User: The target is an amino acid-binding protein from Spirochaetota.

Target sequence: MTIKELSIFVQNKKGKLAAISRLMGENEINIRAFNMQDTAEGYGIFRLIVDYTEKAREILQANHFTVSETEVAALALPDKPNALYNLLNLFAENGLNVEYIYAGANSVVMIKLDDPNKAGQILQKEGLPLINNTLKI

Starting binder: MSYLEKVIEIYEEDPEGPHADTGKPDDDDIRFIFVFRKDKPDPLAIKLDSEKQIEGRKKIFELREKYLNGEISAEEKAKKSLEILKEILQ

In silico complex, binder last:
């Protein structure tokens, strides 16, 4: 239904993204997708999809990073006109608000919806090409 | 007041970080403390500006260090960190 996403809250941002990336690689953790959001408040949110989420979270926390874990939908999106529109319109027709969306490799999109239980039911009912294993992204 | 009653974890980012290139960063570089609350997946970001607040942040970071080193329990860390947070936010 969904996959795990890590959000790392950073404030002294010089070199932090590189440090996080290095820490993942040193521990044999592959980053499958990422996004960086700079908030209006002056801190950033570095979002990661990794192959070994619990290991990554424990390592990051042991290295004094502030980390939260949430669930996102991951979908293989056809690479053609209207593919994104059809997806977003499906959410709109069902009253689902997209909190954020970002792209990963292989035409996969990560989507945070405001009602994850309802979102999961709709995505499964529609038979969308959901990815439920971070190793397949 | 009421959001402090729901606090389950307080995080302070290490100002020294693995990529500090010149030694200790200025205290002005660390402006937020992140507070996890019951039933909320994301933390509340609280901006800290005063010398009292900056000093309290450092004490909370030290408590996290002690917890990770096994010197104090998770319960002791949480209790002491919350006491400091309440003091600096008055």
């Amino acid at each position: 239904m969904t996959i795990k996403e890590l959000s790392i809250f950073v404030q002294n941002k010089k070199g932090k993204l590189a440090a996080i990336s290095r820490l993942m690689g040193e521990n044999e953790i592959n980053i499958r997708a990422f996004n960086m959001q700079d908030t209006a408040e002056g801190y950033g949110i570095f979002r990661l999809i990794v192959d070994y989420t619990e290991k990554a979270r424990e390592i990051l926390q042991a290295n004094h990073f502030t980390v939260s874990e949430t669930e996102v939908a991951a979908l293989a999106l056809p690479d053609k006109p209207n593919a994104l529109y059809n997806l977003l319109n499906l959410f709109a027709e069902n009253g689902l608000n997209v909190e954020y969306i970002y792209a990963g490799a292989n035409s996969v999109v990560m989507i945070k919806l405001d009602d994850p239980n309802k979102a999961g039911q709709i995505l499964q009912k529609e038979g969308l090409p959901l990815i439920n294993n971070t190793l397949k992204i | 007041m009421s959001y402090l009653e729901k606090v389950i974890e307080i995080y302070e980012e290490d100002p020294e970080g693995p990529h500090a290139d010149t030694g200790k960063p200025d205290d002005d570089d660390i402006r937020f403390i992140f507070v996890f609350r019951k039933d909320k997946p994301d933390p509340l970001a609280i901006k800290l500006d005063s010398e009292k607040q900056i000093e309290g942040r450092k004490k909370i970071f030290e408590l996290r260090e002690k917890y990770l080193n096994g010197e104090i329990s998770a319960e002791e860390k949480a209790k002491k960190s919350l006491e400091i947070l309440k003091e600096i936010l008055q």

Expert: The structures and binding effects here are model predictions, so experiments might show something different.

User: What does D42E do, in a binder loop?

Expert: It makes a poorer predicted binder. D42 rests against the target's F9 and hydrogen-bonds to its S68. Glutamate keeps the charge but reaches further, perhaps spoiling that fit, and the variant has no reliable pose.

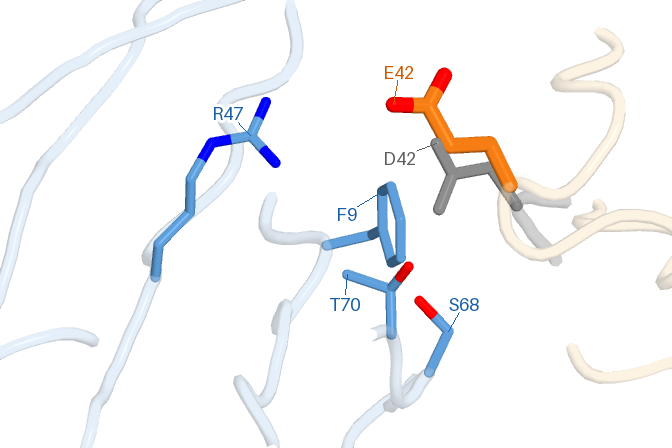
D42E near target F9 and S68, with the old side chain gray, the new one orange and target residues blue. Only one of the repeated predictions is pictured each time, with dashes for its possible hydrogen bonds; the description keeps to bonds found in a majority of the models.

User: How about E13K/F32K/E65D?

Expert: The modelled interaction gets weaker, and the binder's placement becomes uncertain. In the template, the best design so far, E13 forms a salt bridge with target K16, F32 lies against target Q11, E41 and Y43, and E65 hydrogen-bonds to target H64. The reversed charge, lost ring or shortened acid could each contribute.

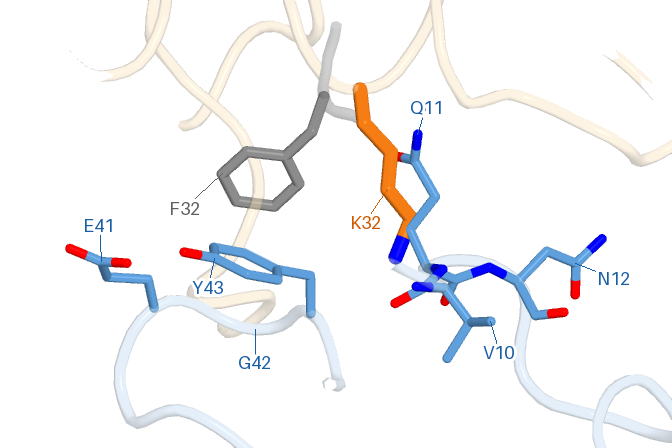
F32K near target Q11, E41 and Y43, with the variant laid onto the earlier pose.

User: And Y11Q/F34I/F36I?

Expert: This is a poorer predicted binder, with no dependable pose. All three original rings touch target T66, while F34 also meets F9 and Y43, and F36 meets S68. The replacements may cover this patch less well, though their effects cannot be separated.

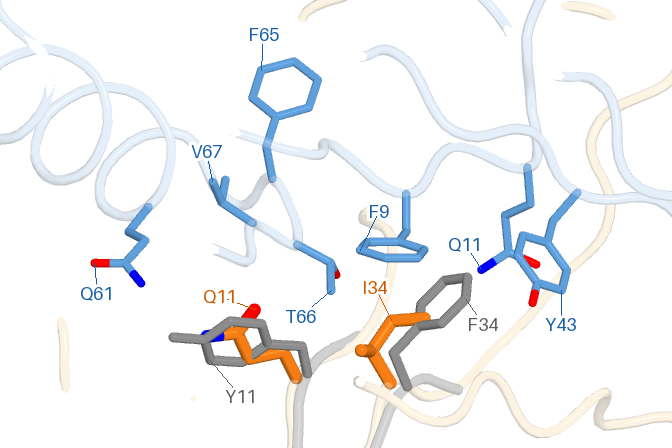
F34I and Y11Q near target F9, Y43 and T66, with the variant laid onto the earlier pose.

User: What happens with R31K/F36R/L68F?

Expert: Predicted binding is about the same, so the template stays. K31 keeps the backbone hydrogen bond to target Q11, R36 trades packing for a bond to the backbone of target V67, and F68 makes no lasting contact. The pose shifts, giving binder D27 a salt bridge with target K16 but costing R64 a bond to target H64. Gains and losses may cancel.

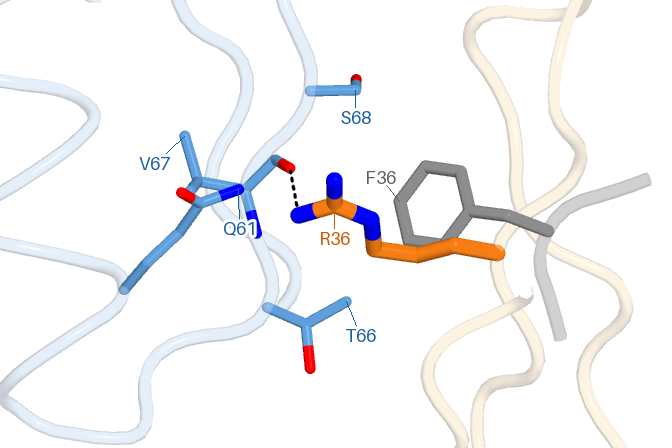
F36R near target T66, V67 and S68.

User: What about D42A?

Expert: The modelled interaction weakens, leaving no trustworthy pose. Alanine cannot hydrogen-bond to target S68 through its side chain. Since glutamate also falls short, this template seems to favor aspartate's particular length and polarity.

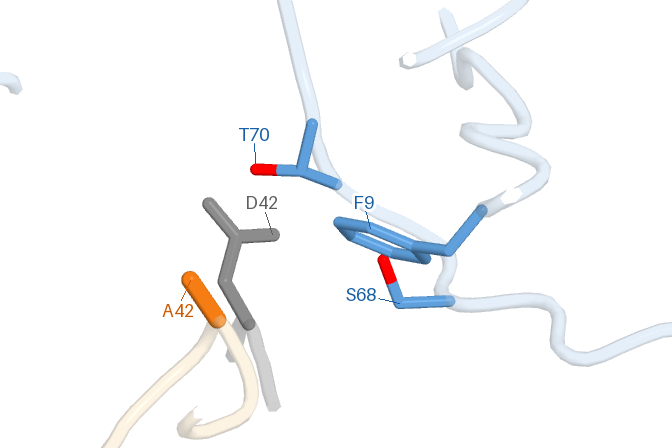
D42A near target F9, S68 and T70.

User: And E65D alone?

Expert: It gives a poorer predicted binder, whose position is unresolved. On the binder's second helix, the shorter acid may fail to reach target H64.

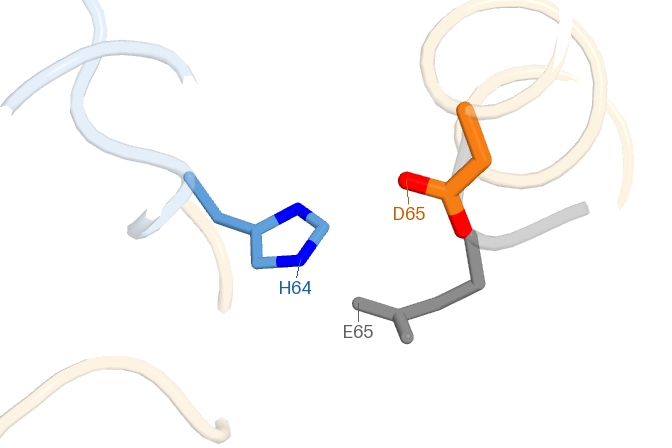
E65D near target H64.

User: What does P18V do, in the binder's first strand?

Expert: The result is a much better predicted binder and becomes the template. P18 only grazes target A19 and V18 has no persistent contact, so the effect looks indirect. Valine suits strands better than proline and may let the binder settle differently. In the shifted pose, binder D21, K24 and F36 gain packing against target T66, H64 and F9, respectively, although R64 loses a bond to target H64.

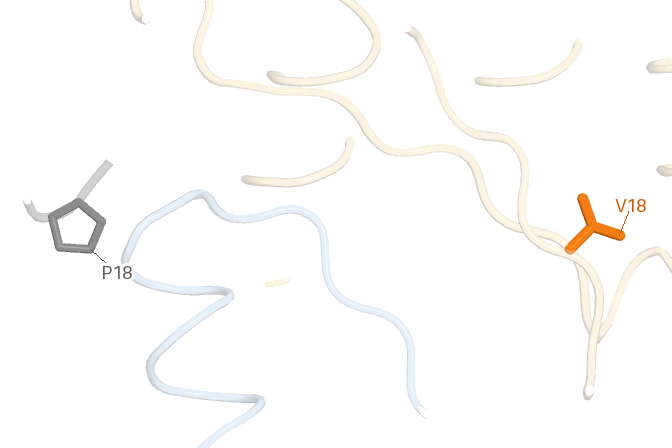
P18V, with the old binder laid onto the new pose and no target residue close enough to draw.

User: How does K24R/F32Y/F36N fare?

Expert: The modelled interaction gets far weaker, and no clear pose emerges. K24 lies against target H64, F32 against Q11, G42 and Y43, and F36 against F9, T66 and S68. Added polarity at the two phenylalanine sites may disturb packing, but no replacement is isolated.

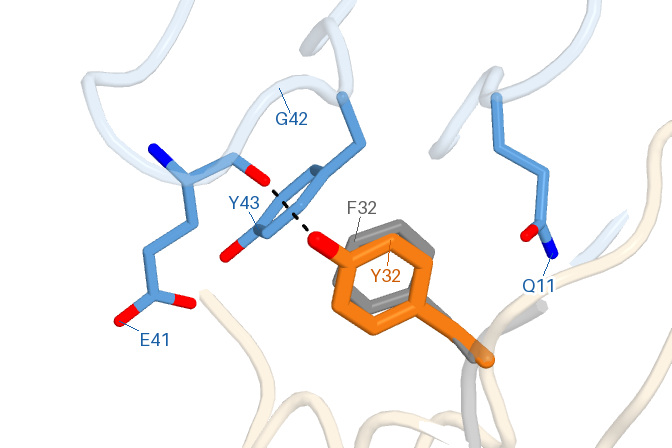
F32Y near target Q11, G42 and Y43.

User: And T22V/F61H/R64K?

Expert: That is a much poorer predicted binder. V22 keeps the backbone bond to target T66, but H61 hardly reaches target H64, where F61 packed. R64 bonds to the backbones of target Q61 and F65, whereas K64 bonds to that of H64. A looser hold on this region is a plausible cause.

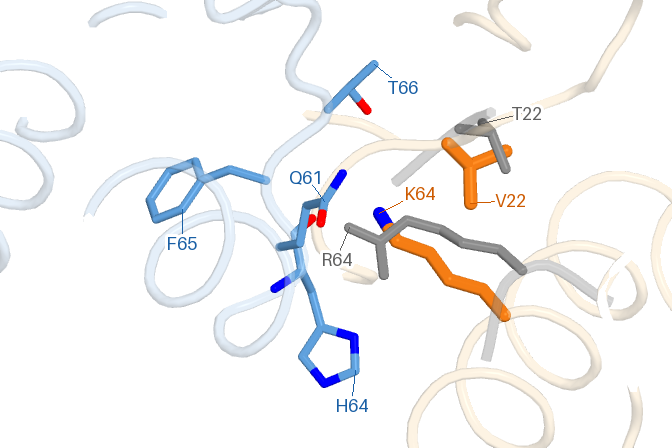
R64K and T22V near target Q61, H64, F65 and T66.

User: What about F36L?

Expert: The modelled interaction becomes much weaker, with no reliable placement. Leucine is hydrophobic but smaller, and in this template it may not replace the ring spanning target F9, T66 and S68.

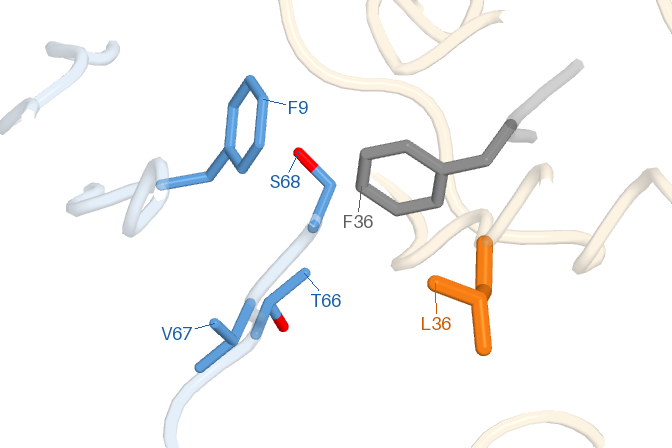
F36L near target F9, T66 and S68, with the variant laid onto the earlier pose.

User: And F34V, on the same binder strand?

Expert: It yields a poorer predicted binder. Valine still touches target F9 and T66 but loses Y43. Binder F36 and P43 also lose F9, and new contacts, including F32 with F9, apparently do not compensate. The larger ring seems to hold this patch together.

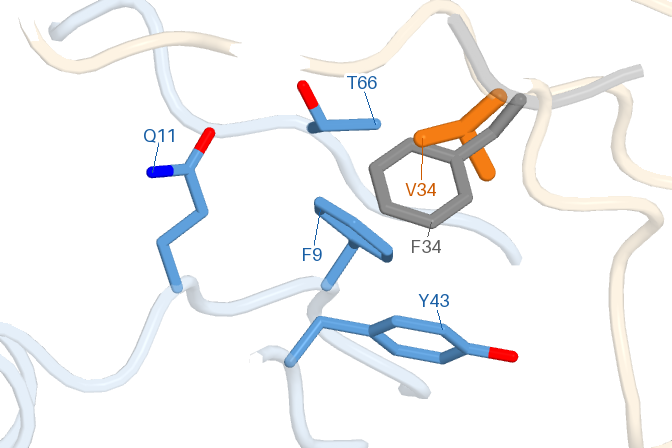
F34V near target F9, Y43 and T66.

User: What does P41T do, in a binder loop?

Expert: The modelled interaction gets stronger, and this becomes the template. Threonine keeps proline's packing against target K112 and adds a hydrogen bond to target E99. Unlike proline it can donate such bonds, which likely suits this charged spot.

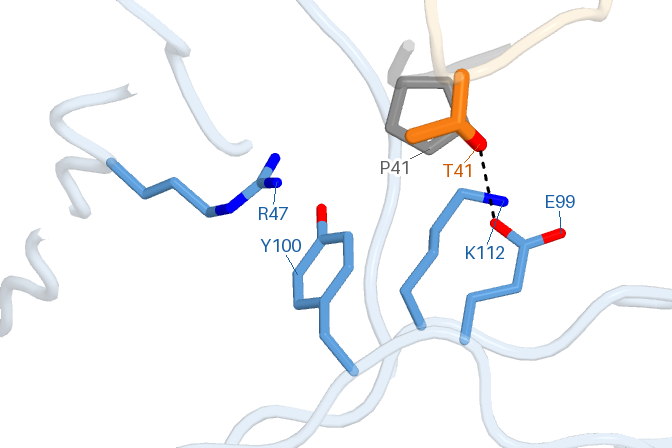
P41T near target E99, Y100 and K112.

User: How does F36L fare on this template?

Expert: It is again a far poorer predicted binder without a dependable pose. T41 evidently does not offset losing the ring against target F9, T66 and S68.

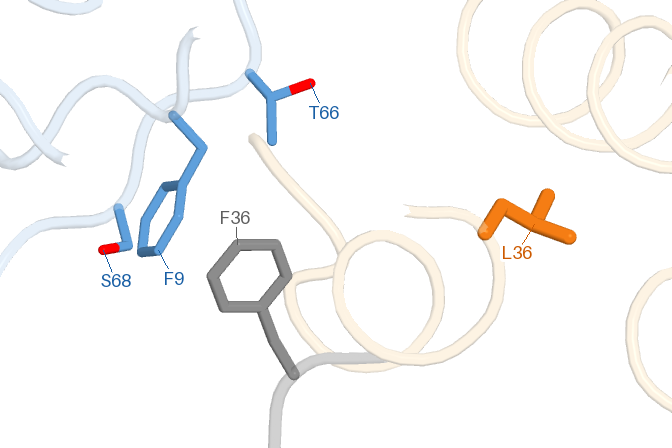
F36L near target F9, T66 and S68, with the variant laid onto the earlier pose.

User: And Y3L, in the binder's first helix?

Expert: The modelled interaction is essentially unchanged, and the template stays. Neither side chain holds a contact with the target. Elsewhere, binder F32 gains target G42, while T22 loses its backbone bond to target T66.

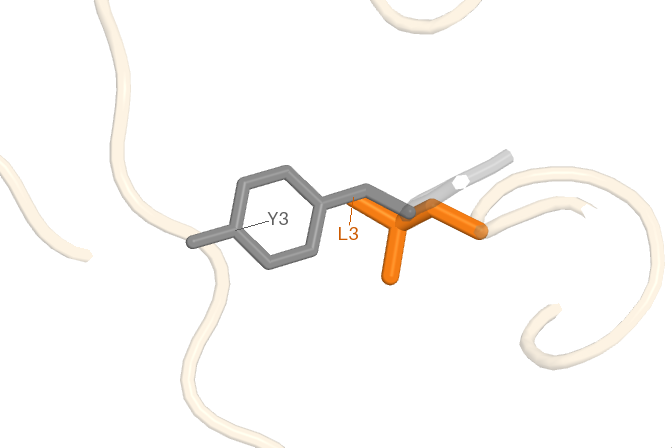
Y3L, with no target residue close enough to draw.

User: What about E13K/F36L/D42E?

Expert: Together they make a better predicted binder, which becomes the template. Neither E13 nor D42 has a stable contact in the preceding template, so their original bonds are no longer at stake. K13 stays unengaged, E42 now packs against target I45, and L36 keeps F9 and T66 but loses S68. Binder D21 gains a hydrogen bond to target T66, while T22 loses its own and D27 loses its salt bridge with target K16.

F36L and D42E each hurt predicted binding alone on earlier templates, so context matters. The I45 contact may help, but no single replacement can take the credit.

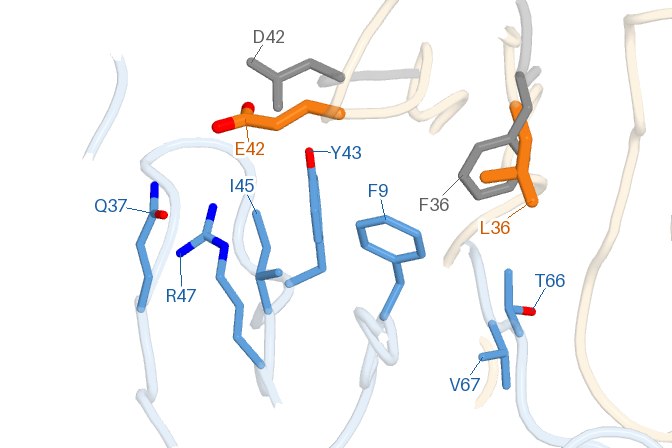
F36L and D42E near target F9, I45 and T66.

User: And F32Y/P43Y/R64L?

Expert: The modelled interaction gets much weaker, so the template stays. Binder Y32 adds a hydrogen bond to the backbone of target E41, and binder Y43 adds one to the target's Y43. However, L64 loses arginine's bonds to the backbones of target Q61 and F65 and its packing on H64. Binder D39 also approaches the like-charged target E69. These costs may outweigh the new bonds, though the replacements are not separated.

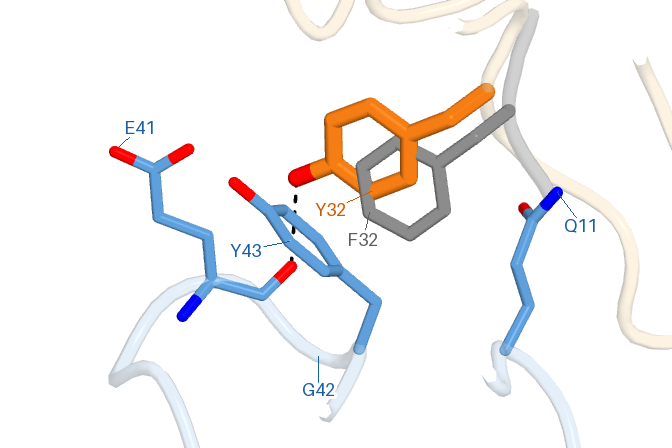
F32Y near target Q11, E41 and Y43.

User: Which design is best overall, and what does this target want?

Expert: The best carries E13K/P18V/F36L/P41T/D42E. It is a much better predicted binder than the start, with a confidently modelled interface.

Final sequence: MSYLEKVIEIYEKDPEGVHADTGKPDDDDIRFIFVLRKDKTEPLAIKLDSEKQIEGRKKIFELREKYLNGEISAEEKAKKSLEILKEILQ

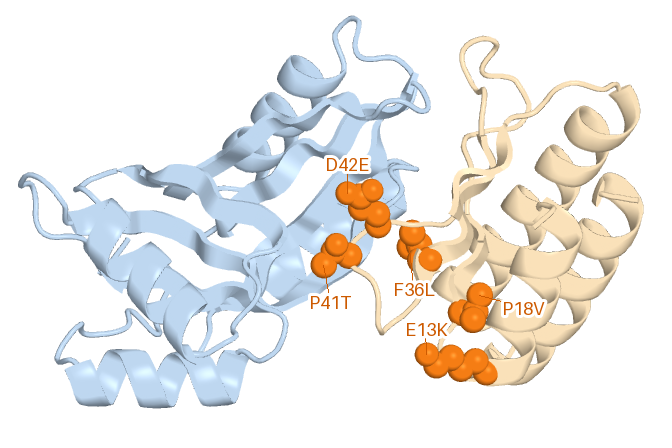
The final complex, with the target pale blue, the binder pale orange and side chains that differ from the start as orange spheres.

The predictions favor phenylalanines at binder positions 32 and 34, covering target Q11, Y43, F9 and T66, with backbone bonds from R31 and F32 to target Q11. They favor valine over proline at binder position 18, and a small hydrogen-bond donor at 41 facing target E99. Around target Q61, H64 and F65, they favor keeping binder F61 for packing and R64 for backbone bonds, though that evidence comes from combined replacements.

They argue against shrinking F34 or shortening E65, and every variant replacing F32 is a poorer predicted binder. Positions 36 and 42 depend on their surroundings: leucine and glutamate are favored there only together, alongside K13, V18 and T41.